Student: The target is a nitrogen assimilation regulatory protein from Tautonia: MRTLLSDPEGADASSGNSPPFILLVDDDPTGRQAIACLLLDAGMRCVAVGSGDEALDLCGDRIPRLVITDLCMPGLDGRGLGLRLRARFPTLGLILITAESLDDSQLGELRHTFDDVQRKPVDCVRFLDRVCHLAD

The starting nanobody is: QVQLQESGGGLVQPGGSLRLSCAASGFTFSLRFMRWYRQAPGEEREFVAFINLSGSIINYADSVKGRFTISRDNGKNTLYLQMNSLKPEDTAVYFCVALNLFRPGSWGQGTQVTVSS

Here is the predicted structure of the unmutated complex.
């Protein structure tokens, strides 16, 4: 794991640049808070927003190291968000999480856009291992 | 507050073995990535070993591969480093580190390992 082999010492030599972050996108406040707390407990900073449009606006200002998005959201949904982010930032890590039951064909299609697709509730160990790997 | 306390260091002859322990408290140990680093006098800190949350992914520095084994016991909130076939070059203060992504890690106080005849 590249990120874990290069311990990020001195990240707060904090000369006024915003620190790197993970962007979490979920319109459900309860689900959003649960994932945000899991990340924080694992020592991982995140910024959480409630819509795909908010996520795009934020990426216009500051590019996150990784985006974690729910699939089903009003307006710009997770698939639409992922397609736009992949087109603009081809190497940006993208994880999709969803409560939806998806068949193998649907999962395969989503994996063309997303580096990982996981169902809620996430397996905490597997989820955090993937987050750390992709946020590198 | 993250608290890490290393122990198990000491003086050992070349070819000998030591087992280091790192007792952790003040955080959810099972959800934190852990590393061992070492620092010899006058040198910069050097990566030694890494272990993920479950212990299923482990990486070593080339200089210790095959001689050192990192492990963790999430039930006891303890990280371990088994050091075999010790060499004088392994003389250093050894630190356990709880990773913080994008921020400096949380470090223990260190334990001295001295390999000398």
């Amino acid at each position: 794991m590249r990120t874990l082999l290069s311990d990020p010492e001195g990240a707060d030599a904090s000369s006024g640049n915003s620190p790197p972050f993970i962007l979490l996108v979920d319109d459900d406040p309860t689900g959003r808070q649960a994932i945000a707390c899991l990340l924080l407990d694992a020592g991982m900073r995140c910024v959480a927003v409630g819509s795909g449009d908010e996520a795009l606006d934020l990426c216009g200002d500051r590019i996150p190291r990784l985006v974690i998005t729910d699939l089903c959201m009003p307006g710009l949904d997770g698939r639409g968000l992922g397609l736009r982010l992949r087109a603009r930032f081809p190497t940006l890590g993208l994880i999709l999480i969803t409560a939806e039951s998806l068949d193998d064909s649907q999962l395969g299609e989503l994996r063309h856009t997303f580096d990982d697709v996981q169902r809620k509730p996430v397996d905490c160990v597997r989820f955090l291992d993937r987050v750390c790997h992709l946020a590198d | 507050q993250v608290q890490l306390q290393e122990s198990g260091g000491g003086l050992v002859q070349p070819g000998g073995s030591l087992r280091l322990s790192c007792a952790a408290s003040g955080f959810t140990f099972s959800l934190r990535f852990m590393r061992w680093y070492r620092q010899a006098p006058g040198e910069e800190r050097e990566f030694v070993a890494f272990i993920n949350l479950s212990g299923s992914i482990i990486n070593y520095a080339d200089s210790v591969k095959g001689r050192f084994t990192i492990s963790r016991d999430n039930g006891k909130n303890t990280l371990y480093l088994q050091m075999n076939s010790l060499k004088p070059e392994d003389t250093a203060v050894y630190f356990c580190v709880a990773l913080n992504l994008f921020r400096p890690g949380s470090w223990g106080q260190g334990t001295q390992v001295t390999v000398s005849s």

All structures and outcomes here are computed, not measured.

The first variant changes binder Phe33 to Arg and Asn100 to Gly. Phe33, in CDR1, rests against target Met44 and Cys132, while Asn100, in CDR3, grazes target Gly43. What happens?

Tutor: It scores above the start, so both mutations are kept. The pose shifts, and Arg33 retains only the Cys132 contact. Binder Leu101 gains a backbone hydrogen bond with target Arg45 and binder Phe102 reaches target Ile22, though binder Asn52 loses its hydrogen bond to target Asp129. Glycine may let CDR3 settle closer, but neither mutation can be credited alone.

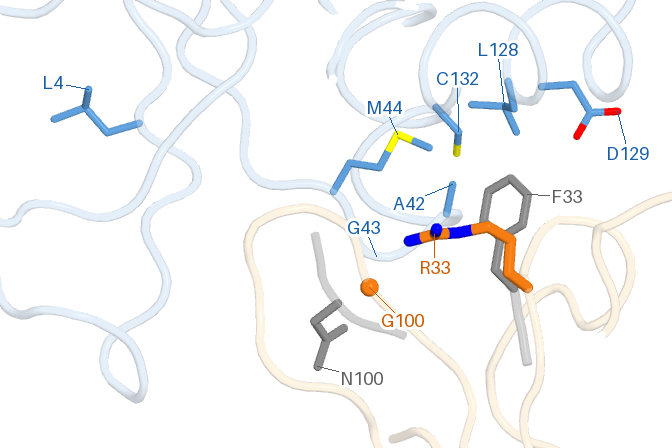
Phe33 to Arg and Asn100 to Gly near target Gly43, Met44 and Cys132, with old side chains gray, new ones orange and target residues blue. Each close-up shows one of several predicted models, with close polar atoms joined by dashes; the text follows the consensus of the predictions, so the two can differ.

Student: What about Phe102 to Gln, in CDR3? The ring contacts target Pro20, Phe21, Ile22, Arg45, Arg65 and Ala135.

Tutor: The calculation strongly disfavors it against the best design so far, and yields no reliable pose. That patch is largely nonpolar, so a polar amide is probably a poor substitute for the ring.

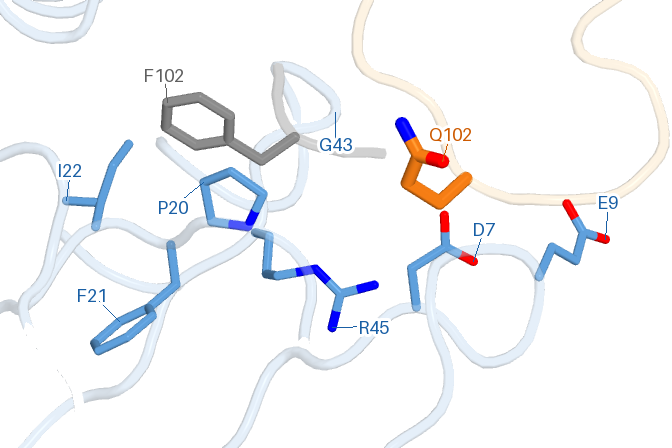
Phe102 to Gln, overlaid on the earlier pose, near target Pro20, Phe21 and Ile22.

Student: And its neighbor, Arg103 to Leu? The arginine lies against target Asp7, Met44 and Arg45.

Tutor: This outperforms the best design so far in silico and is carried forward. Leu103 contacts target Gly43, Met44 and Arg45, although binder Phe102 loses a backbone hydrogen bond to Arg45. Leucine plausibly suits the methionine while removing a positive charge beside the target's arginine.

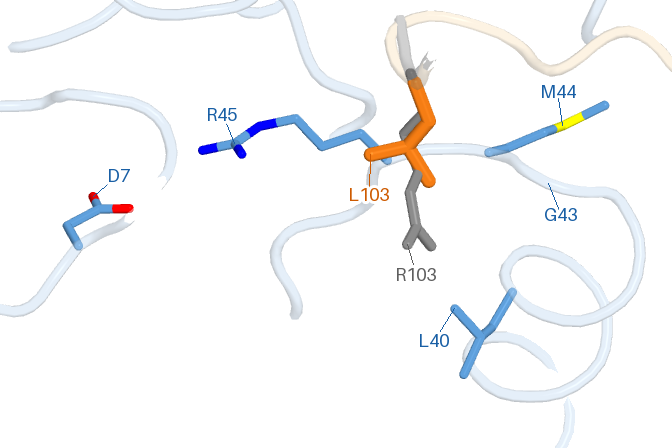
Arg103 to Leu beside target Gly43, Met44 and Arg45.

Student: Suppose Gly100 to Leu comes with Phe102 to Tyr. The glycine just brushes target Gly43, and the phenylalanine sits in the patch around target Phe21.

Tutor: That variant scores far below the best design so far, with no dependable placement on the target. Leucine may crowd the loop, or the tyrosine hydroxyl may fit the patch badly; the pair leaves this open.

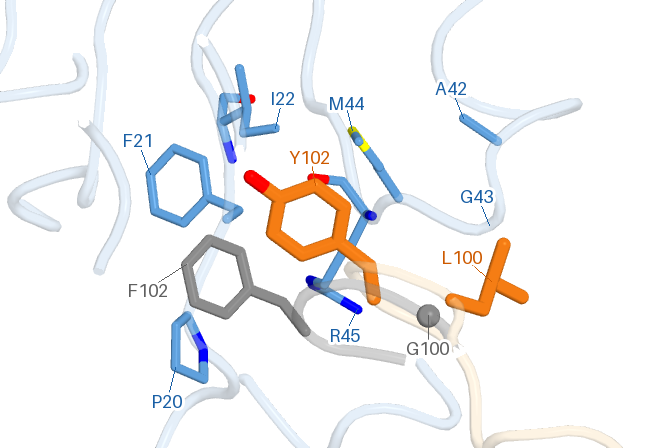
Gly100 to Leu and Phe102 to Tyr, overlaid on the earlier pose, near target Phe21, Ile22 and Gly43.

Student: How about Leu31 to Tyr with Phe102 to Leu? Leu31, in CDR1, touches target Ala42 and Leu128, and Phe102 occupies the same patch as before.

Tutor: It is inferior by the score, so neither is kept. In a shifted pose, Tyr31 adds target Leu38, Cys124 and Val125. Leu102 makes a backbone hydrogen bond to target Arg45 but loses Ile22 and Ala135. Poorer filling of that patch may outweigh the gains.

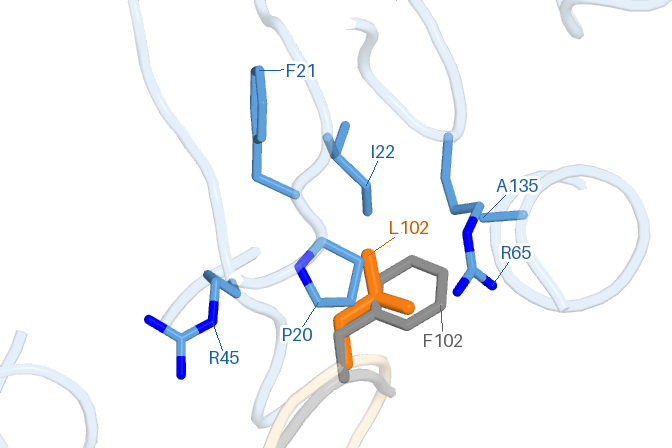
Phe102 to Leu among target Pro20, Phe21, Ile22, Arg65 and Ala135.

Student: What does Leu103 to Tyr do? The leucine lies along target Gly43, Met44 and Arg45.

Tutor: It underperforms the best design so far by a wide margin in silico, and the complex cannot be modelled confidently. Since both leucine and flexible arginine fit here, a broad, rigid ring may be the difficulty.

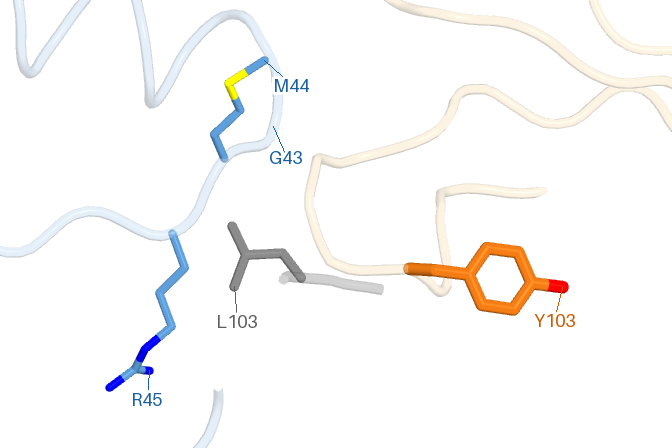
Leu103 to Tyr, overlaid on the earlier pose, beside target Gly43, Met44 and Arg45.

Student: In CDR2, Leu53 contacts Val125 and Leu128 on a target helix. How does Leu53 to Phe fare?

Tutor: The calculation favors it, making it the best design so far. The pose shifts, and Phe53 meets target Leu128, Asp129 and Cys132. Binder Leu31 also gains target Leu38, and framework Tyr37 gains target Pro8. The larger ring probably covers the helix surface more fully.

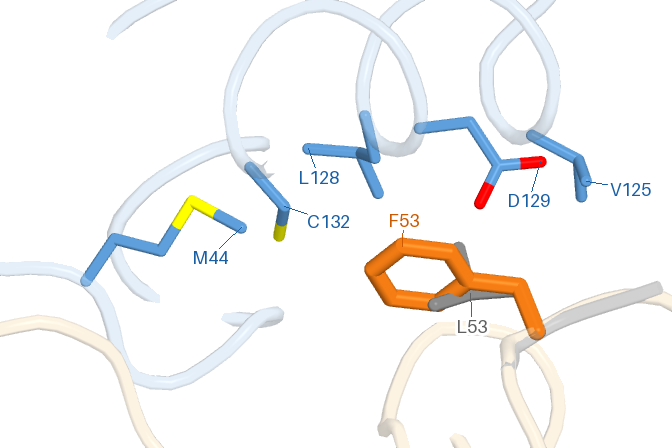
Leu53 to Phe near target Leu128, Asp129 and Cys132, with the old binder overlaid on the new pose.

Student: And Pro104 to Tyr? This CDR3 proline only skims target Glu9.

Tutor: It scores far below the best design so far. Tyr104 reaches target Leu5 through Pro8, plus Pro20, and binder Arg33 forms a salt bridge with target Asp136. But the pose moves, and binder Leu101 loses its backbone hydrogen bond with target Gly43 and its contact with Met44. Proline may hold the loop in a shape worth more than the added contacts.

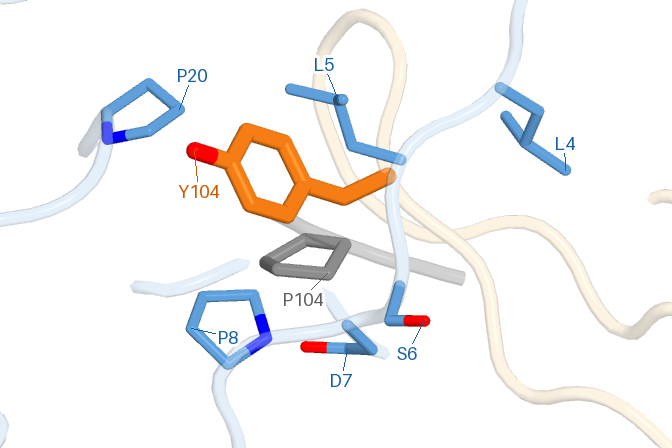
Pro104 to Tyr near target Leu5, Asp7 and Pro8, with the old binder overlaid on the new pose.

Student: What about Phe102 to Val? The ring still touches target Pro20, Phe21, Ile22, Arg65 and Ala135.

Tutor: Valine is far inferior by the score and gives no trustworthy pose, so Phe102 stays. Being nonpolar seems insufficient: a short, branched side chain probably cannot span this patch.

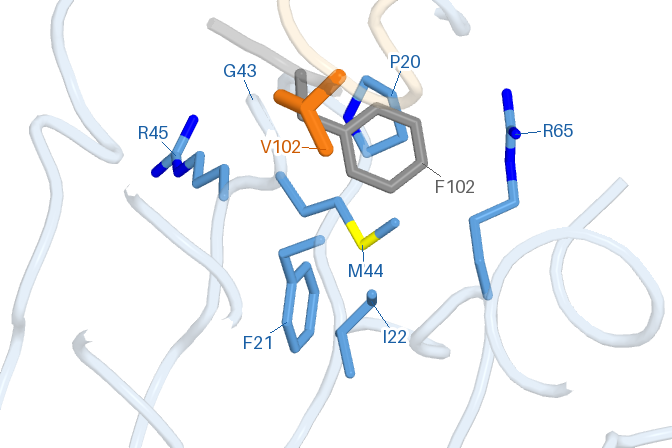
Phe102 to Val near target Pro20, Phe21, Ile22 and Arg65.

Student: Take Asn52 to Phe with Leu99 to Asn. Asn52, in CDR2, is again hydrogen-bonded to target Asp129, and Leu99, in CDR3, lightly touches target Glu9 and Ala42.

Tutor: The pair is heavily disfavored by the calculation and is dropped. Phe52 only grazes target Asp129 and Cys132, and Asn99 only Ala42. As the pose shifts, binder Leu31 trades target Leu38 and Ala42 for Cys124 and Val125. The lost hydrogen bond may contribute, but either mutation could be responsible.

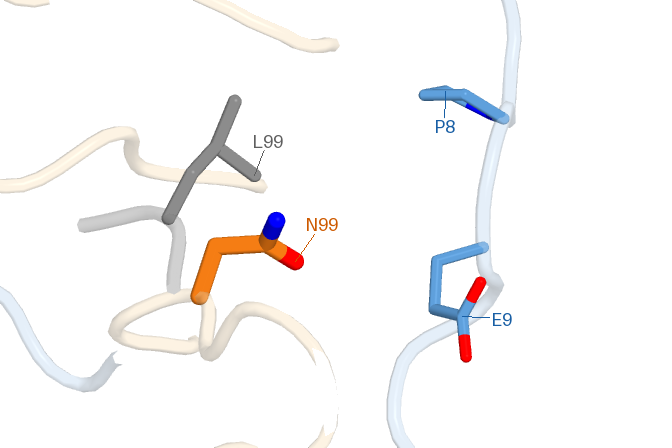
Leu99 to Asn with target Pro8 and Glu9.

Student: What of Ser56 to Asn with Gly100 to Pro? Ser56, in CDR2, has no consistent target contact, while Gly100 brushes target Ala42 and Gly43.

Tutor: This greatly underperforms the best design so far in silico, and no clear binding arrangement emerges. Proline may forbid a backbone shape that glycine allows, though an effect from Asn56 cannot be excluded.

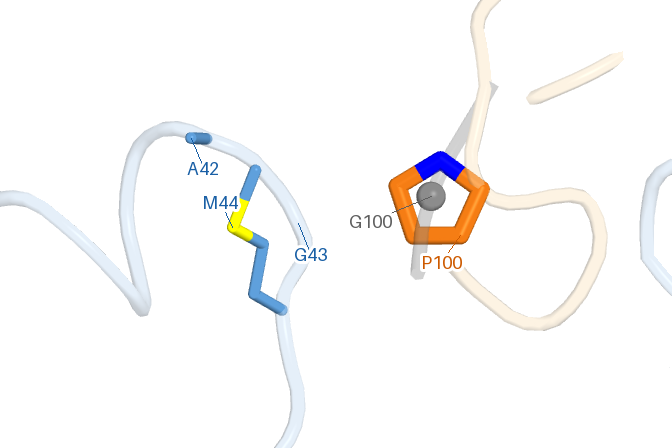
Gly100 to Pro, overlaid on the earlier pose, near target Ala42, Gly43 and Met44.

Student: And Gly100 to Phe alone, at that same spot beside target Ala42 and Gly43?

Tutor: It scores far below the best design so far, without a convincing pose. Here the position is isolated, suggesting that the loop has little room for bulk or depends on glycine's flexibility.

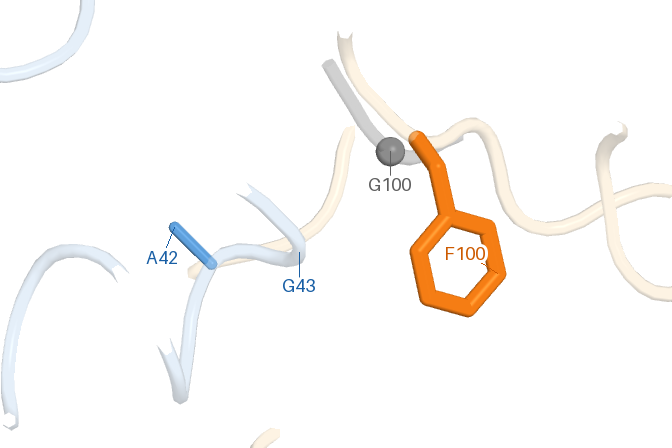
Gly100 to Phe beside target Ala42 and Gly43.

Student: How do Phe53 to His and Leu103 to Asn do together? Phe53 covers target Leu128, Asp129 and Cys132; Leu103 covers target Gly43, Met44 and Arg45.

Tutor: The calculation strongly disfavors them, so neither stays. The binder's placement becomes uncertain. Both replace nonpolar side chains with more polar ones, which probably weakens packing, but their shares cannot be separated.

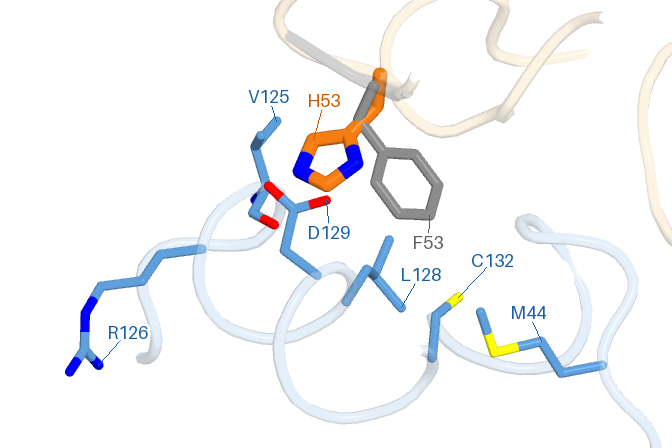
Phe53 to His, overlaid on the earlier pose, near target Leu128, Asp129 and Cys132.

Student: What about Leu101 to Glu? Its backbone hydrogen-bonds to the backbone of target Gly43 and Arg45, and it rests on Met44 and Cys132.

Tutor: By the score it is far inferior to the best design so far, and no pose is reliable. Glutamate could in principle make the same backbone bonds, so the likely problem is a charge against a nonpolar surface.

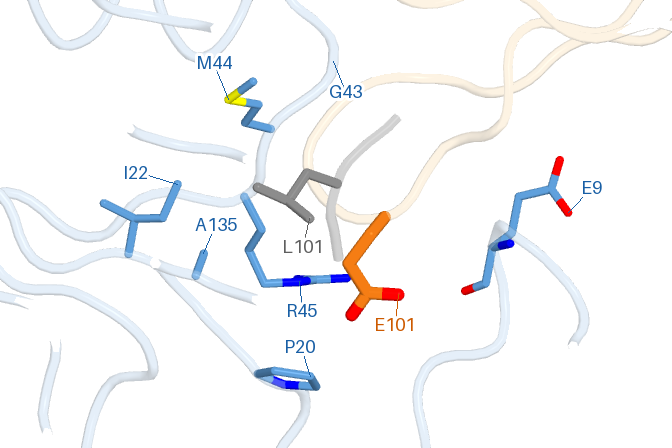
Leu101 to Glu, overlaid on the earlier pose, near target Gly43, Met44 and Arg45.

Student: And Ser30 to Val with Ile58 to Thr? Ser30, in CDR1, grazes target Val125, and Ile58, in CDR2, makes no lasting contact.

Tutor: This scores above the best design so far, and both are kept. Val30 still only grazes Val125 and Thr58 stays off the target, while binder Phe53 gains contact with Val125. The mutated residues' own contacts do not explain the gain.

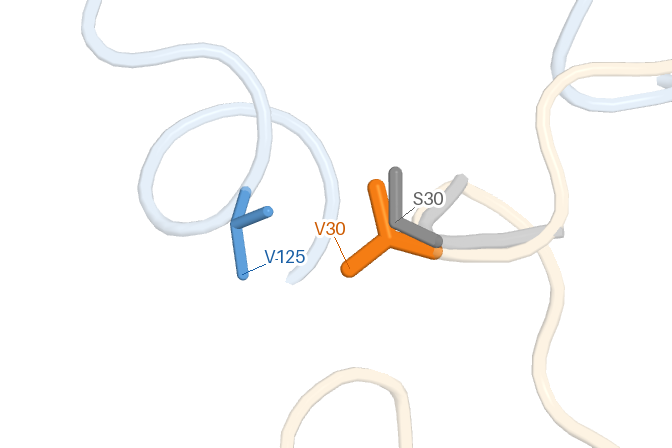
Ser30 to Val beside target Val125.

Student: Which design comes out best overall?

Tutor: That one, which scores far above the start. It carries Ser30 to Val, Phe33 to Arg, Leu53 to Phe, Ile58 to Thr, Asn100 to Gly and Arg103 to Leu, and its interface is confidently predicted.

Its sequence is: QVQLQESGGGLVQPGGSLRLSCAASGFTFVLRRMRWYRQAPGEEREFVAFINFSGSITNYADSVKGRFTISRDNGKNTLYLQMNSLKPEDTAVYFCVALGLFLPGSWGQGTQVTVSS

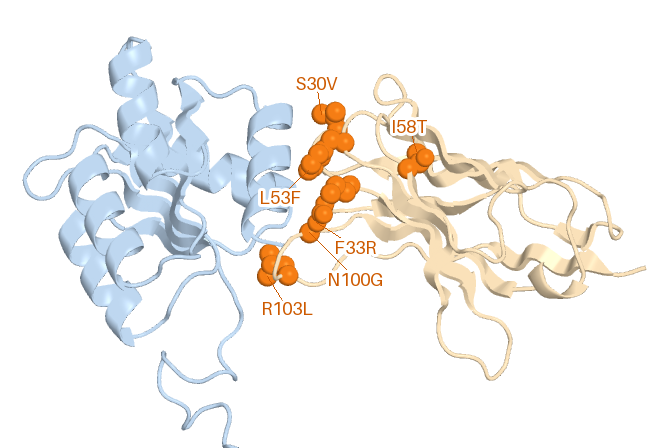
The whole final complex, with the target pale blue, the binder pale orange and side chains that differ from the start as orange spheres.

Student: So what does this target want from a binder?

Tutor: The predictions favor a nonpolar CDR3 whose backbone pairs with target Gly43 and Arg45. Binder Leu101 makes those bonds and, with Leu103, covers target Met44. Binder Phe102 spans target Pro20, Phe21, Ile22, Arg65 and Ala135, and every variant replacing it scores lower. Binder Gly100 and Pro104 flank this stretch and probably set its shape.

On the helices, the predictions favor an aromatic ring at binder position 53, against target Val125, Leu128, Asp129 and Cys132. CDR1 completes the modelled interface: Leu31 meets target Leu38 and Leu128, Arg32 hydrogen-bonds to the backbone of target Asp41 and Ala42, and Arg33 touches target Cys132.

In the binder, they disfavor bulk at 100, negative charge at 101, smaller or polar side chains at 102, and tyrosine at 103 or 104. Extra contacts elsewhere do not appear to compensate for disturbing this CDR3 core.